# An antibody Fv against a bacterial YcfA-like protein

The target is a small YcfA-like protein from bacteria, shown here as a sequence that may cover only one domain.

Target sequence: MGRLSNISGKQTVKIFEKFGYAVDHQTGSHIILWHESKPILSVPNHKELAPGLLRSLIRQAEITVDEFLGNK

The binder is an antibody Fv, made of heavy and light variable domains.

Starting design: VH: EVQLQQSGAELVKPGASVKLSCKASGYTFTKYIFYWVKQRPGQGPEWIGEIYTGSGVTKFNEKFKSKATLTVDKSSSTAYIQLSSLTSEDSAVYYCSSRLLVSIGGGLQLYWGQGTTLTVSS VL: DVVMTQTPKFLLVSAGDRVTITCKASQSVSRFVAWYQQKPGQSPKLLIYYVDTRYTGVPDRFTGSGYGTDFTFTISAVQAEDLAVYFCQQYLGYPLTFGGGTKLEIK

Here is the predicted structure of the unmutated complex.
């Protein structure tokens, strides 16, 4: 199994909150995250995120996959 | 209901500084992002910068970084912009705006002040 | 800085007409585009954000679409009260940047 499989949008938001992201608002299918020093993120509110998308979000958040997974 | 009330029109001479205010009402202990926009007649708005009330951290458009200083007085719920070394290029309407950070499920909440006209003339 | 090139700069139309305004971004802004209405003497009012989401209270005749660099704002049947200047804005990256505006007049 890939390291980033079986992770939901809501779980992803909770992990990013530990890195200082705050929920800005929700647009129905996407949760928009704001950070005081990092780029804005759009996290799909899906039961499972595609691993490629999640890897892209982690890169935009300027953290490593290991740091992300260490905060599950 | 959140309302943003901006300070009155200003007429100033070149070289001076001015401090404009934006008072928020209708909330008490909510975290906001205040930002400021400059708009000259017949032109699109220009984003100047923002300040986060939670930490006081600011972000600036590089064009305005040496022109503008952003502050917040939490006790009066008032955001400020100070503009220095004024020239006729600074004559514009200045708007404040605030955006609330909400929980999952909440829609966007964005509020605007009425604008303050700044005229820099000799 | 992301440049938002808005066209047209001016429209004169009749009530009931369909209006289309476009913005092109100098680099991709994904879906982080908003559209504002500014009536004479007033502050901007948010109409559309995240490309196609209507702000609270905005009538259905206002719609948005697009992705990446090409964005469209449409008024399906213009009403007299829609006389305003309209602006696009990207908010993916800092500094936040606006289009130059489209002045809409109704004959």
């Amino acid at each position: 199994m890939g390291r980033l499989s079986n992770i939901s949008g809501k779980q992803t938001v909770k992990i990013f909150e530990k890195f200082g992201y705050a929920v800005d608002h929700q647009t129905g299918s996407h949760i928009i995250l704001w950070h005081e020093s990092k780029p804005i993120l759009s996290v799909p509110n899906h039961k499972e995120l595609a691993p490629g998308l999640l890897r892209s979000l982690i890169r935009q958040a300027e953290i490593t996959v290991d740091e992300f997974l260490g905060n599950k | 209901e959140v309302q943003l009330q901006q300070s009155g029109a200003e007429l100033v001479k070149p070289g001076a500084s001015v401090k404009l205010s934006c008072k928020a009402s209708g909330y008490t202990f909510t975290k906001y992002i205040f930002y400021w926009v400059k708009q000259r007649p017949g032109q699109g708005p220009e984003w100047i910068g923002e300040i986060y009330t939670g930490s006081g951290v600011t972000k600036f458009n590089e064009k305005f970084k040496s022109k503008a200083t952003l502050t917040v007085d939490k006790s009066s719920s008032t955001a400020y912009i100070q503009l220095s070394s004024l020239t006729s290029e600074d004559s514009a309407v200045y708007y404040c705006s605030s955006r609330l950070l909400v929980s999952i499920g909440g829609g966007l909440q964005l509020y605007w002040g009425q604008g303050t006209t700044l005229t820099v003339s000799s | 800085d992301v440049v938002m090139t808005q066209t047209p700069k001016f429209l004169l139309v009749s009530a009931g007409d369909r209006v289309t305004i476009t913005c092109k971004a100098s680099q991709s802004v994904s879906r982080f585009v908003a559209w504002y209405q500014q009536k004479p003497g007033q502050s901007p009012k948010l109409l559309i954000y995240y490309v196609d989401t209507r702000y609270t209270g905005v009538p259905d005749r206002f719609t948005g679409s697009g992705y990446g660099t090409d964005f469209t704002f449409t008024i399906s049947a213009v009403q007299a009260e829609d006389l305003a200047v309209y602006f696009c804005q990207q908010y993916l990256g800092y500094p936040l940047t606006f289009g130059g505006g489209t002045k809409l007049e109704i004959k």

The site spans the target strands A22 to T27 and H30 to W34, the following loop through I40, and S42, with the helical K10 nearby. Binder residues carry the prefix H: (heavy) or L: (light), while unprefixed residues belong to the target. Numbering is sequential along each chain. Every structure and binding outcome here is computed, and none is measured. Each design is made from the running best and compared with it.

## The rim around H25 and W34

With L:Y49S, predicted binding is much weaker. This framework tyrosine lies against H25, and with serine the model cannot settle on a complex. The ring may be a needed support in the starting design.

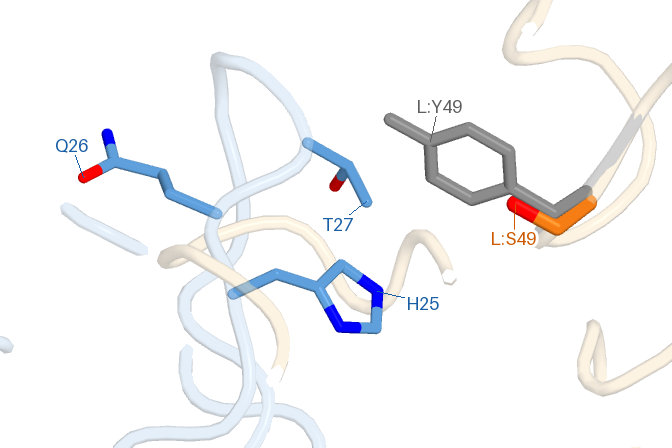
L:Y49S laid onto the earlier pose near H25 and T27, with the old side chain gray, the new one orange and target residues blue. Each close-up shows one of several predicted models, with close polar atoms joined by dashes; the text goes by what most predictions agree on, which may be fewer bonds.

H:Y52K+H:L101R+H:G105N makes the Fv far less likely to bind, by the model. H:Y52 and H:L101 both rest on W34, and the H:G105 backbone hydrogen-bonds to Q26. No reliable pose remains. Two positive charges probably suit the tryptophan less than the original nonpolar surfaces, though no mutation is isolated.

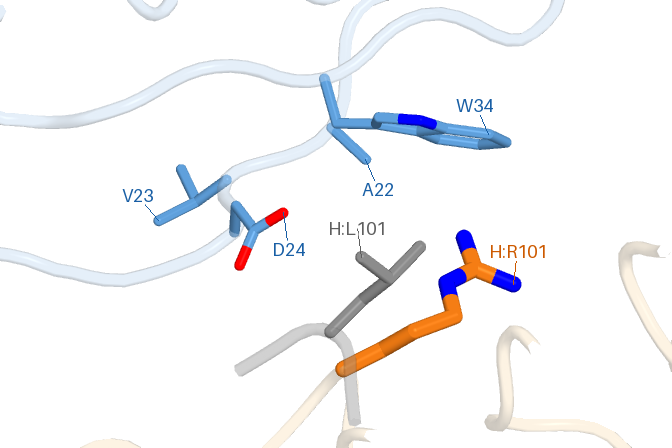
H:L101R laid onto the earlier pose beside D24 and W34.

Predicted affinity falls steeply for H:K59F+H:G105R+H:G107A, and the binding position becomes uncertain. Phenylalanine cannot make the hydrogen bond from H:K59 to the E36 backbone. Replacing two glycines near Q26 may also restrict the shapes open to CDR-H3, the third heavy-chain binding loop.

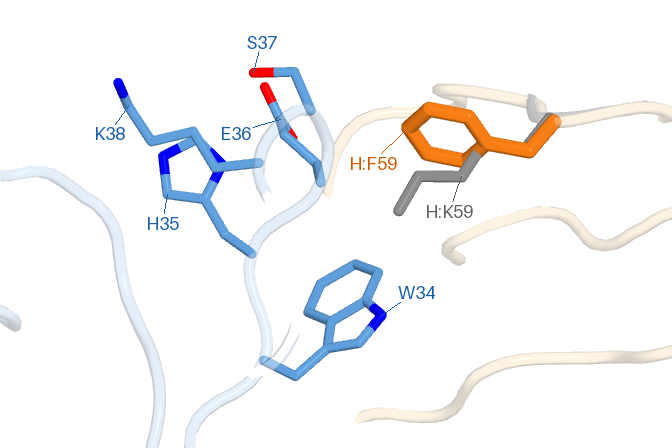
H:K59F laid onto the earlier pose near H35 and E36.

## The central strands and CDR-H3

H:V57A+H:G106E+L:Y91W is expected to enhance affinity, and it becomes the running best. H:A57 still touches E36, and H:E106 keeps the backbone hydrogen bond to Q26. The larger ring of L:W91 reaches H25 as well as I40, while L:F32 loses I32 and L:Y94 loses its hydrogen bond to W34. The tryptophan's wider coverage is a plausible benefit, but the gain belongs to the three mutations together.

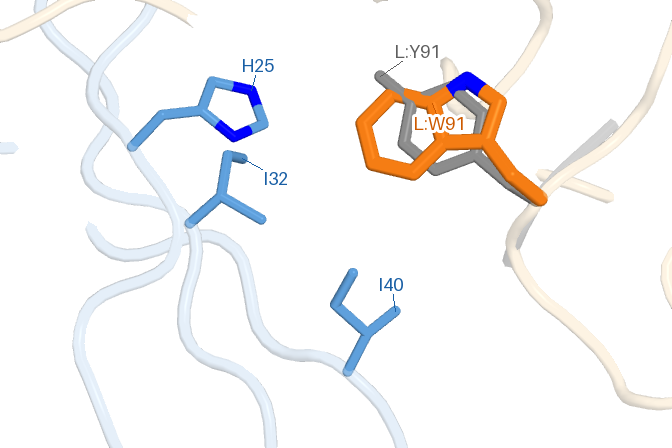
L:Y91W among H25, I32 and I40.

The combination H:L100A+H:S103K+L:T53N is predicted to be very harmful. H:L100 and H:S103 only graze D24 and V23, while L:T53 hydrogen-bonds to T27. These modest contacts do not explain why the model loses a dependable pose.

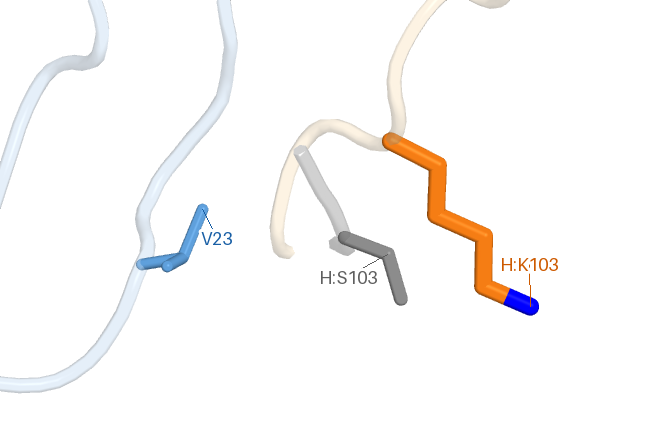
H:S103K laid onto the earlier pose next to V23.

H:I104Y alone sharply lowers predicted affinity. The isoleucine sits against K10, V23 and I31, and tyrosine keeps K10 and I31 but loses V23. That is a small change for so large an effect, though a flat ring may fit this patch less well than a compact, branched side chain.

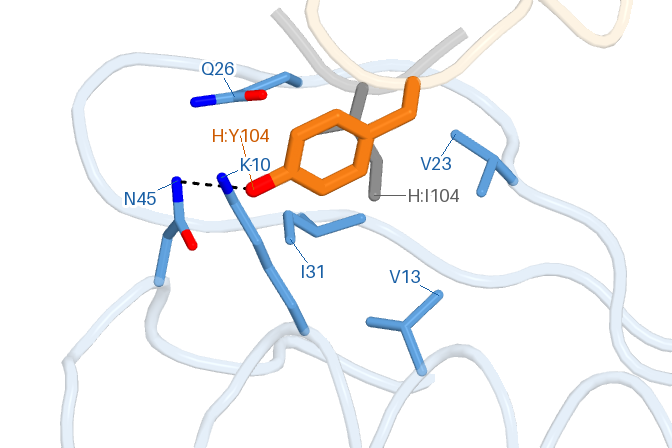
H:I104Y near K10, V23 and I31.

For H:L100H+H:V102R+L:F32Y, predicted binding is far weaker. H:V102 pairs its backbone with D24 and rests against H25, whereas H:R102 holds no lasting contact. The Fv adopts a different pose, with H:H100 brushing E36 and L:Y32 leaving I40 to skim K38 and E62. Losing the strand pairing may matter, but it could be either a cause or a result of the shift.

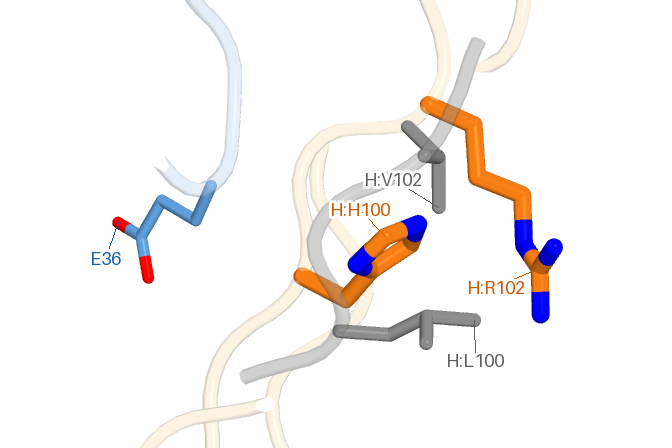
H:V102R and H:L100H near E36, with the old binder laid onto the new pose.

## The nonpolar patches at I40 and I31

H:S55Q+L:F32L+L:Y94H is expected to reduce affinity greatly. H:S55 hydrogen-bonds to E36, L:F32 covers I40, and L:Y94 just reaches W34. The variant has no trustworthy pose. Glutamine may be too long to reproduce the serine's bond, and leucine offers I40 less surface than phenylalanine.

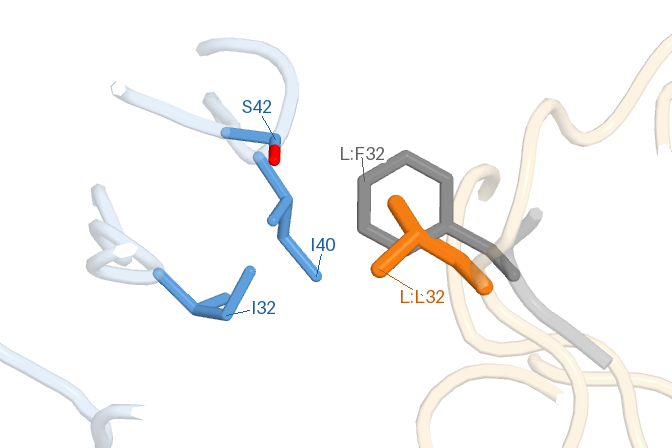
L:F32L near I32, I40 and S42.

With H:I104H, binding is much less likely, by the model. A polar ring replaces the isoleucine against K10, V23 and I31, and no clear complex emerges. Together with the tyrosine result, this suggests that the patch prefers an aliphatic side chain to an aromatic one.

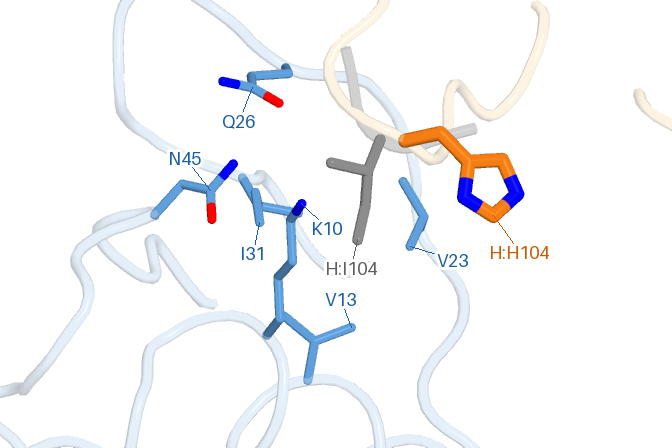
H:I104H laid onto the earlier pose near K10, V23 and I31.

## The strand turn and the W34 face

Predicted affinity falls a long way with H:G105Y+H:L108H+L:Y50A, which the model cannot place reliably. Alanine removes a ring that covers T27, H30 and I32 and hydrogen-bonds to S42. The other mutations add bulk beside Q26 and make the partner of H25 more polar. Any of these could contribute.

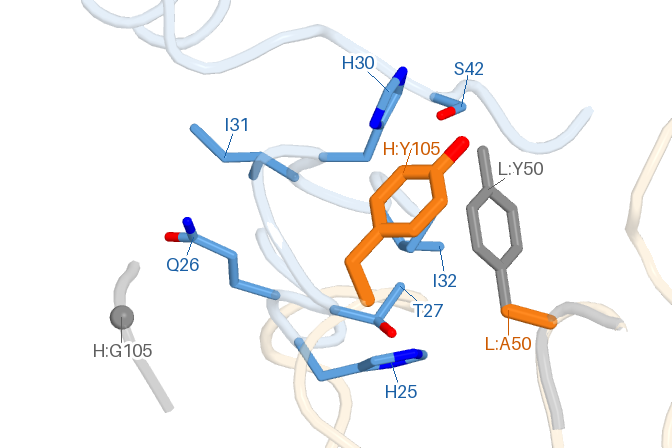
L:Y50A and H:G105Y laid onto the earlier pose near Q26, T27, H30 and I32.

H:L100V+H:L101E+L:T53A gives much weaker predicted binding and no settled pose. H:L101 lies against D24 and W34, so glutamate would bring a negative charge beside an aspartate, a likely source of repulsion. Alanine also removes the L:T53 hydrogen bond to T27, while H:L100 has little contact to lose.

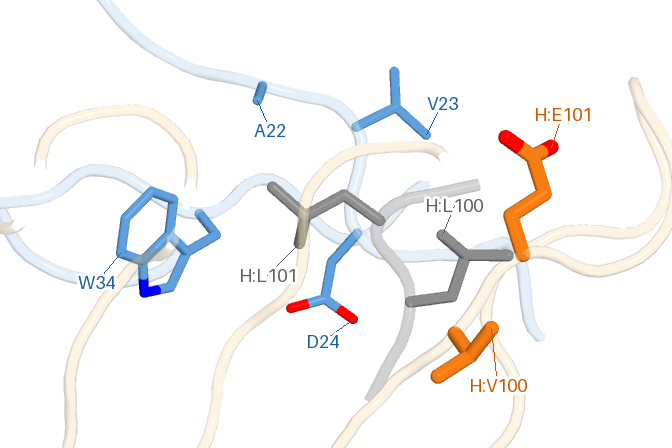
H:L101E and H:L100V laid onto the earlier pose near D24 and W34.

On its own, H:K59Q is predicted to be strongly harmful. In the running best, the lysine hydrogen-bonds to the H35 backbone and lies along E36, and with glutamine the pose becomes uncertain. Lysine's reach and positive charge probably suit this acidic spot, which also fits the loss in the design containing H:K59F.

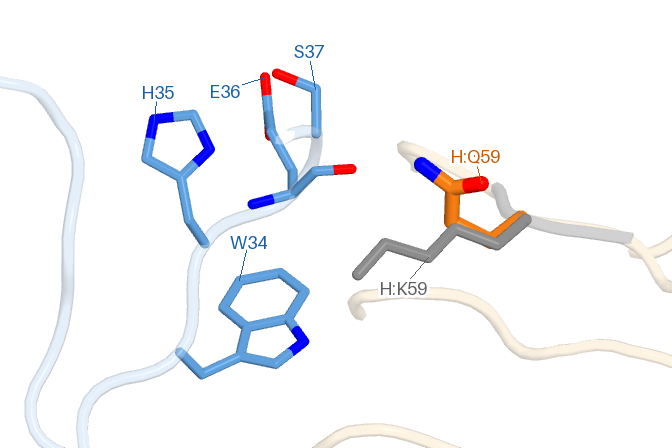
H:K59Q laid onto the earlier pose beside H35 and E36.

H:I33L+H:Y52R+L:F32G leaves the Fv far less likely to bind, by the model, with no convincing pose. H:I33 and H:Y52 both cradle W34, and glycine strips away the ring over I40. Disturbing two nonpolar patches at once may explain the loss.

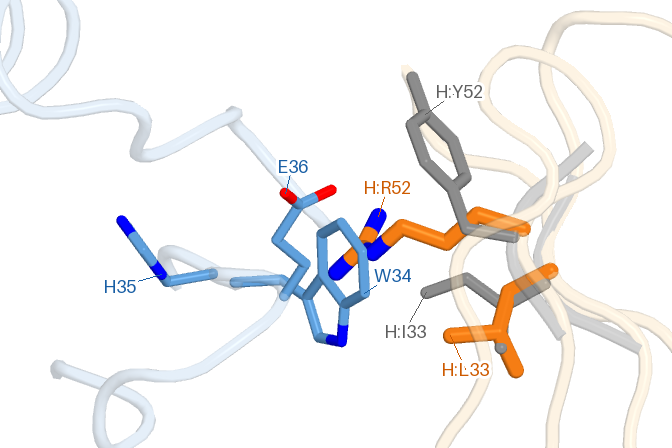
H:Y52R and H:I33L laid onto the earlier pose near W34 and E36.

## The light-chain side of the site

Predicted affinity falls with L:F32M. The methionine touches S42 in place of I40. A flexible chain seems to cover the target's isoleucine less well than a rigid phenyl ring.

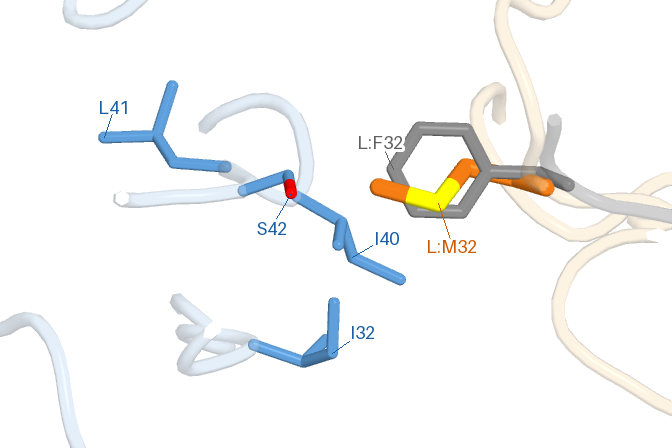
L:F32M near I40 and S42.

When L:Y49S is made in the current running best, predicted binding is stronger, and the mutation is carried forward. Here the tyrosine only skims H25 and T27. Serine makes no lasting contact, and L:W91 loses its contact with H25, so the contacts do not explain the gain. The reversal from the first design does show that a mutation depends on its background: after H:V57A+H:G106E+L:Y91W, the tyrosine appears to be no longer needed.

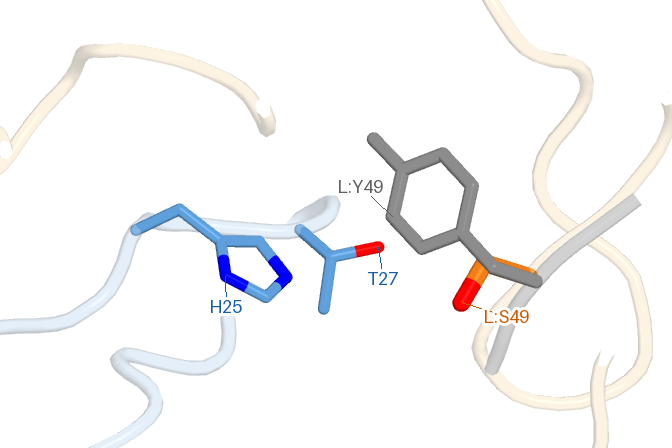
L:Y49S beside H25 and T27.

H:Y52E+H:L100G+L:F32Y is expected to reduce affinity severely, and the model finds no dependable complex. Glutamate replaces a ring on W34 and may be repelled by nearby E36. Tyrosine adds a hydroxyl near I40, and glycine may loosen CDR-H3.

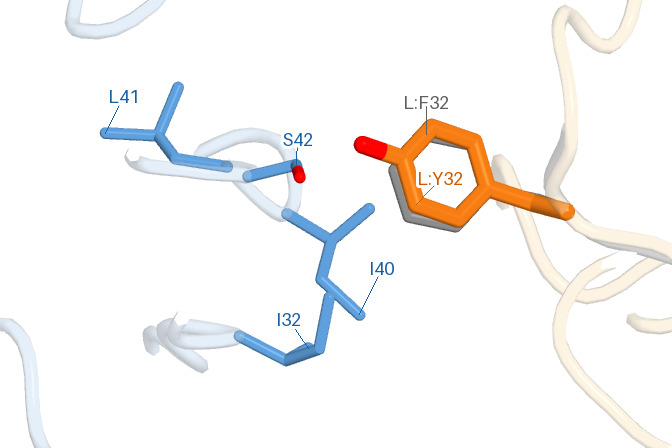
L:F32Y laid onto the earlier pose near I32, I40 and S42.

With H:G105S+L:F32V+L:Y94P, predicted binding is far weaker and the pose is unresolved. Valine shortens the side chain facing I40, serine replaces the glycine at Q26, and proline removes a ring close to W34. Lost packing and altered loop shapes are both possible causes.

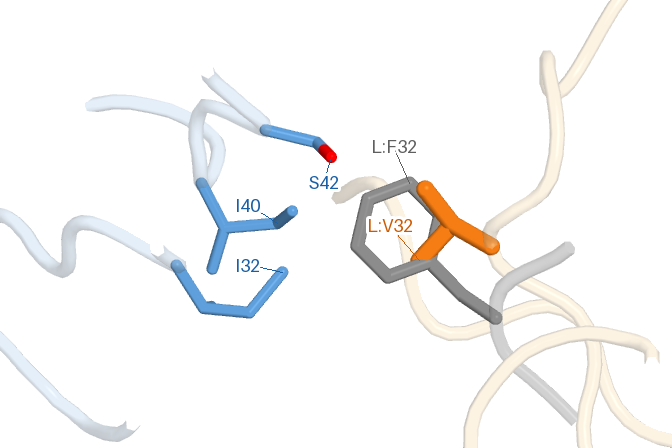
L:F32V near I32, I40 and S42.

Predicted affinity rises with H:L100R+L:Y50W+L:T53I, which becomes the running best. L:W50 covers T27, H30, I32 and S42, giving up the tyrosine's hydrogen bond to S42. L:I53 gives up the bond to T27 and only brushes T27 and G28. H:R100, like the leucine, hardly reaches D24, while L:W91 regains H25. Broader aromatic packing may outweigh the lost bonds, although no mutation can be credited alone.

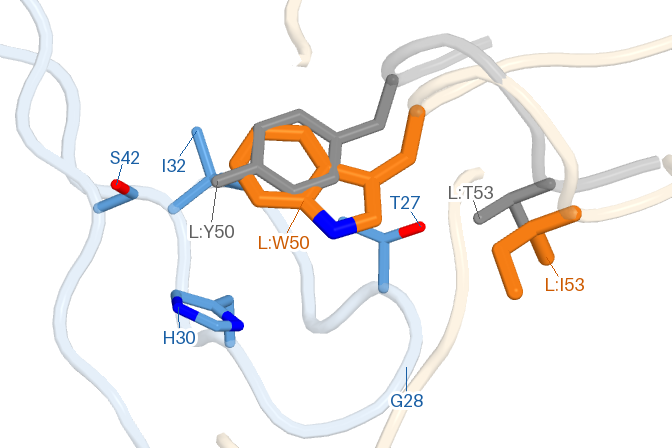
L:Y50W and L:T53I near T27, G28, H30, I32 and S42.

## The whole interface

The best design overall carries H:V57A+H:L100R+H:G106E+L:Y49S+L:Y50W+L:T53I+L:Y91W. Its modelled interface is confident, and its predicted binding is much stronger than that of the starting design.

Final design: VH: EVQLQQSGAELVKPGASVKLSCKASGYTFTKYIFYWVKQRPGQGPEWIGEIYTGSGATKFNEKFKSKATLTVDKSSSTAYIQLSSLTSEDSAVYYCSSRRLVSIGEGLQLYWGQGTTLTVSS VL: DVVMTQTPKFLLVSAGDRVTITCKASQSVSRFVAWYQQKPGQSPKLLISWVDIRYTGVPDRFTGSGYGTDFTFTISAVQAEDLAVYFCQQWLGYPLTFGGGTKLEIK

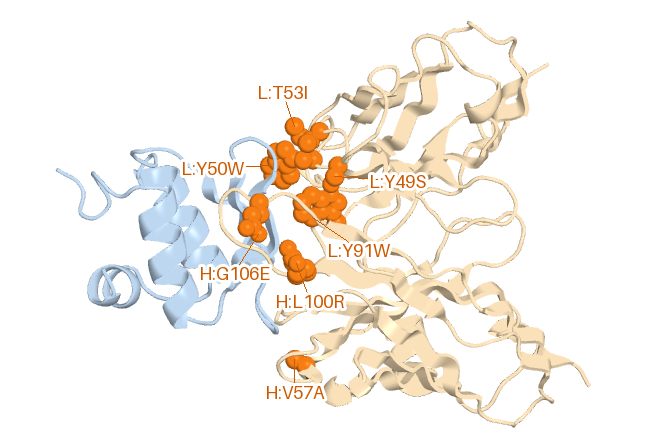
The final complex, with the target pale blue, the binder pale orange and side chains that differ from the start as orange spheres.

## What this target wants from a binder

The predictions favor a CDR-H3 that runs along the target's D24 to Q26 strand, with backbone hydrogen bonds from H:V102, H:G105 and H:E106 and a salt bridge from H:R99 to D24. Beside it, they favor aliphatic H:I104 against K10 and I31, and a nonpolar cradle for W34 made of H:I33, H:Y52 and H:L101. At the H35 and E36 loop, they favor the long, positive H:K59, with H:S55 bonded to E36.

On the light chain, the favored side chains are aromatic: L:F32 over I40, L:W50 across T27, H30, I32 and S42, and L:W91 against H25 and I32. The hydrogen bonds from L:Y50 and L:T53 appear dispensable, and serine at L:49 is favored only in the later background.

Single mutations argue against rings at H:104, glutamine at H:59 and methionine at L:32. The predictions also disfavor charges at H:52 or H:101 and any tested replacement of H:G105, although that evidence comes only from combined mutations.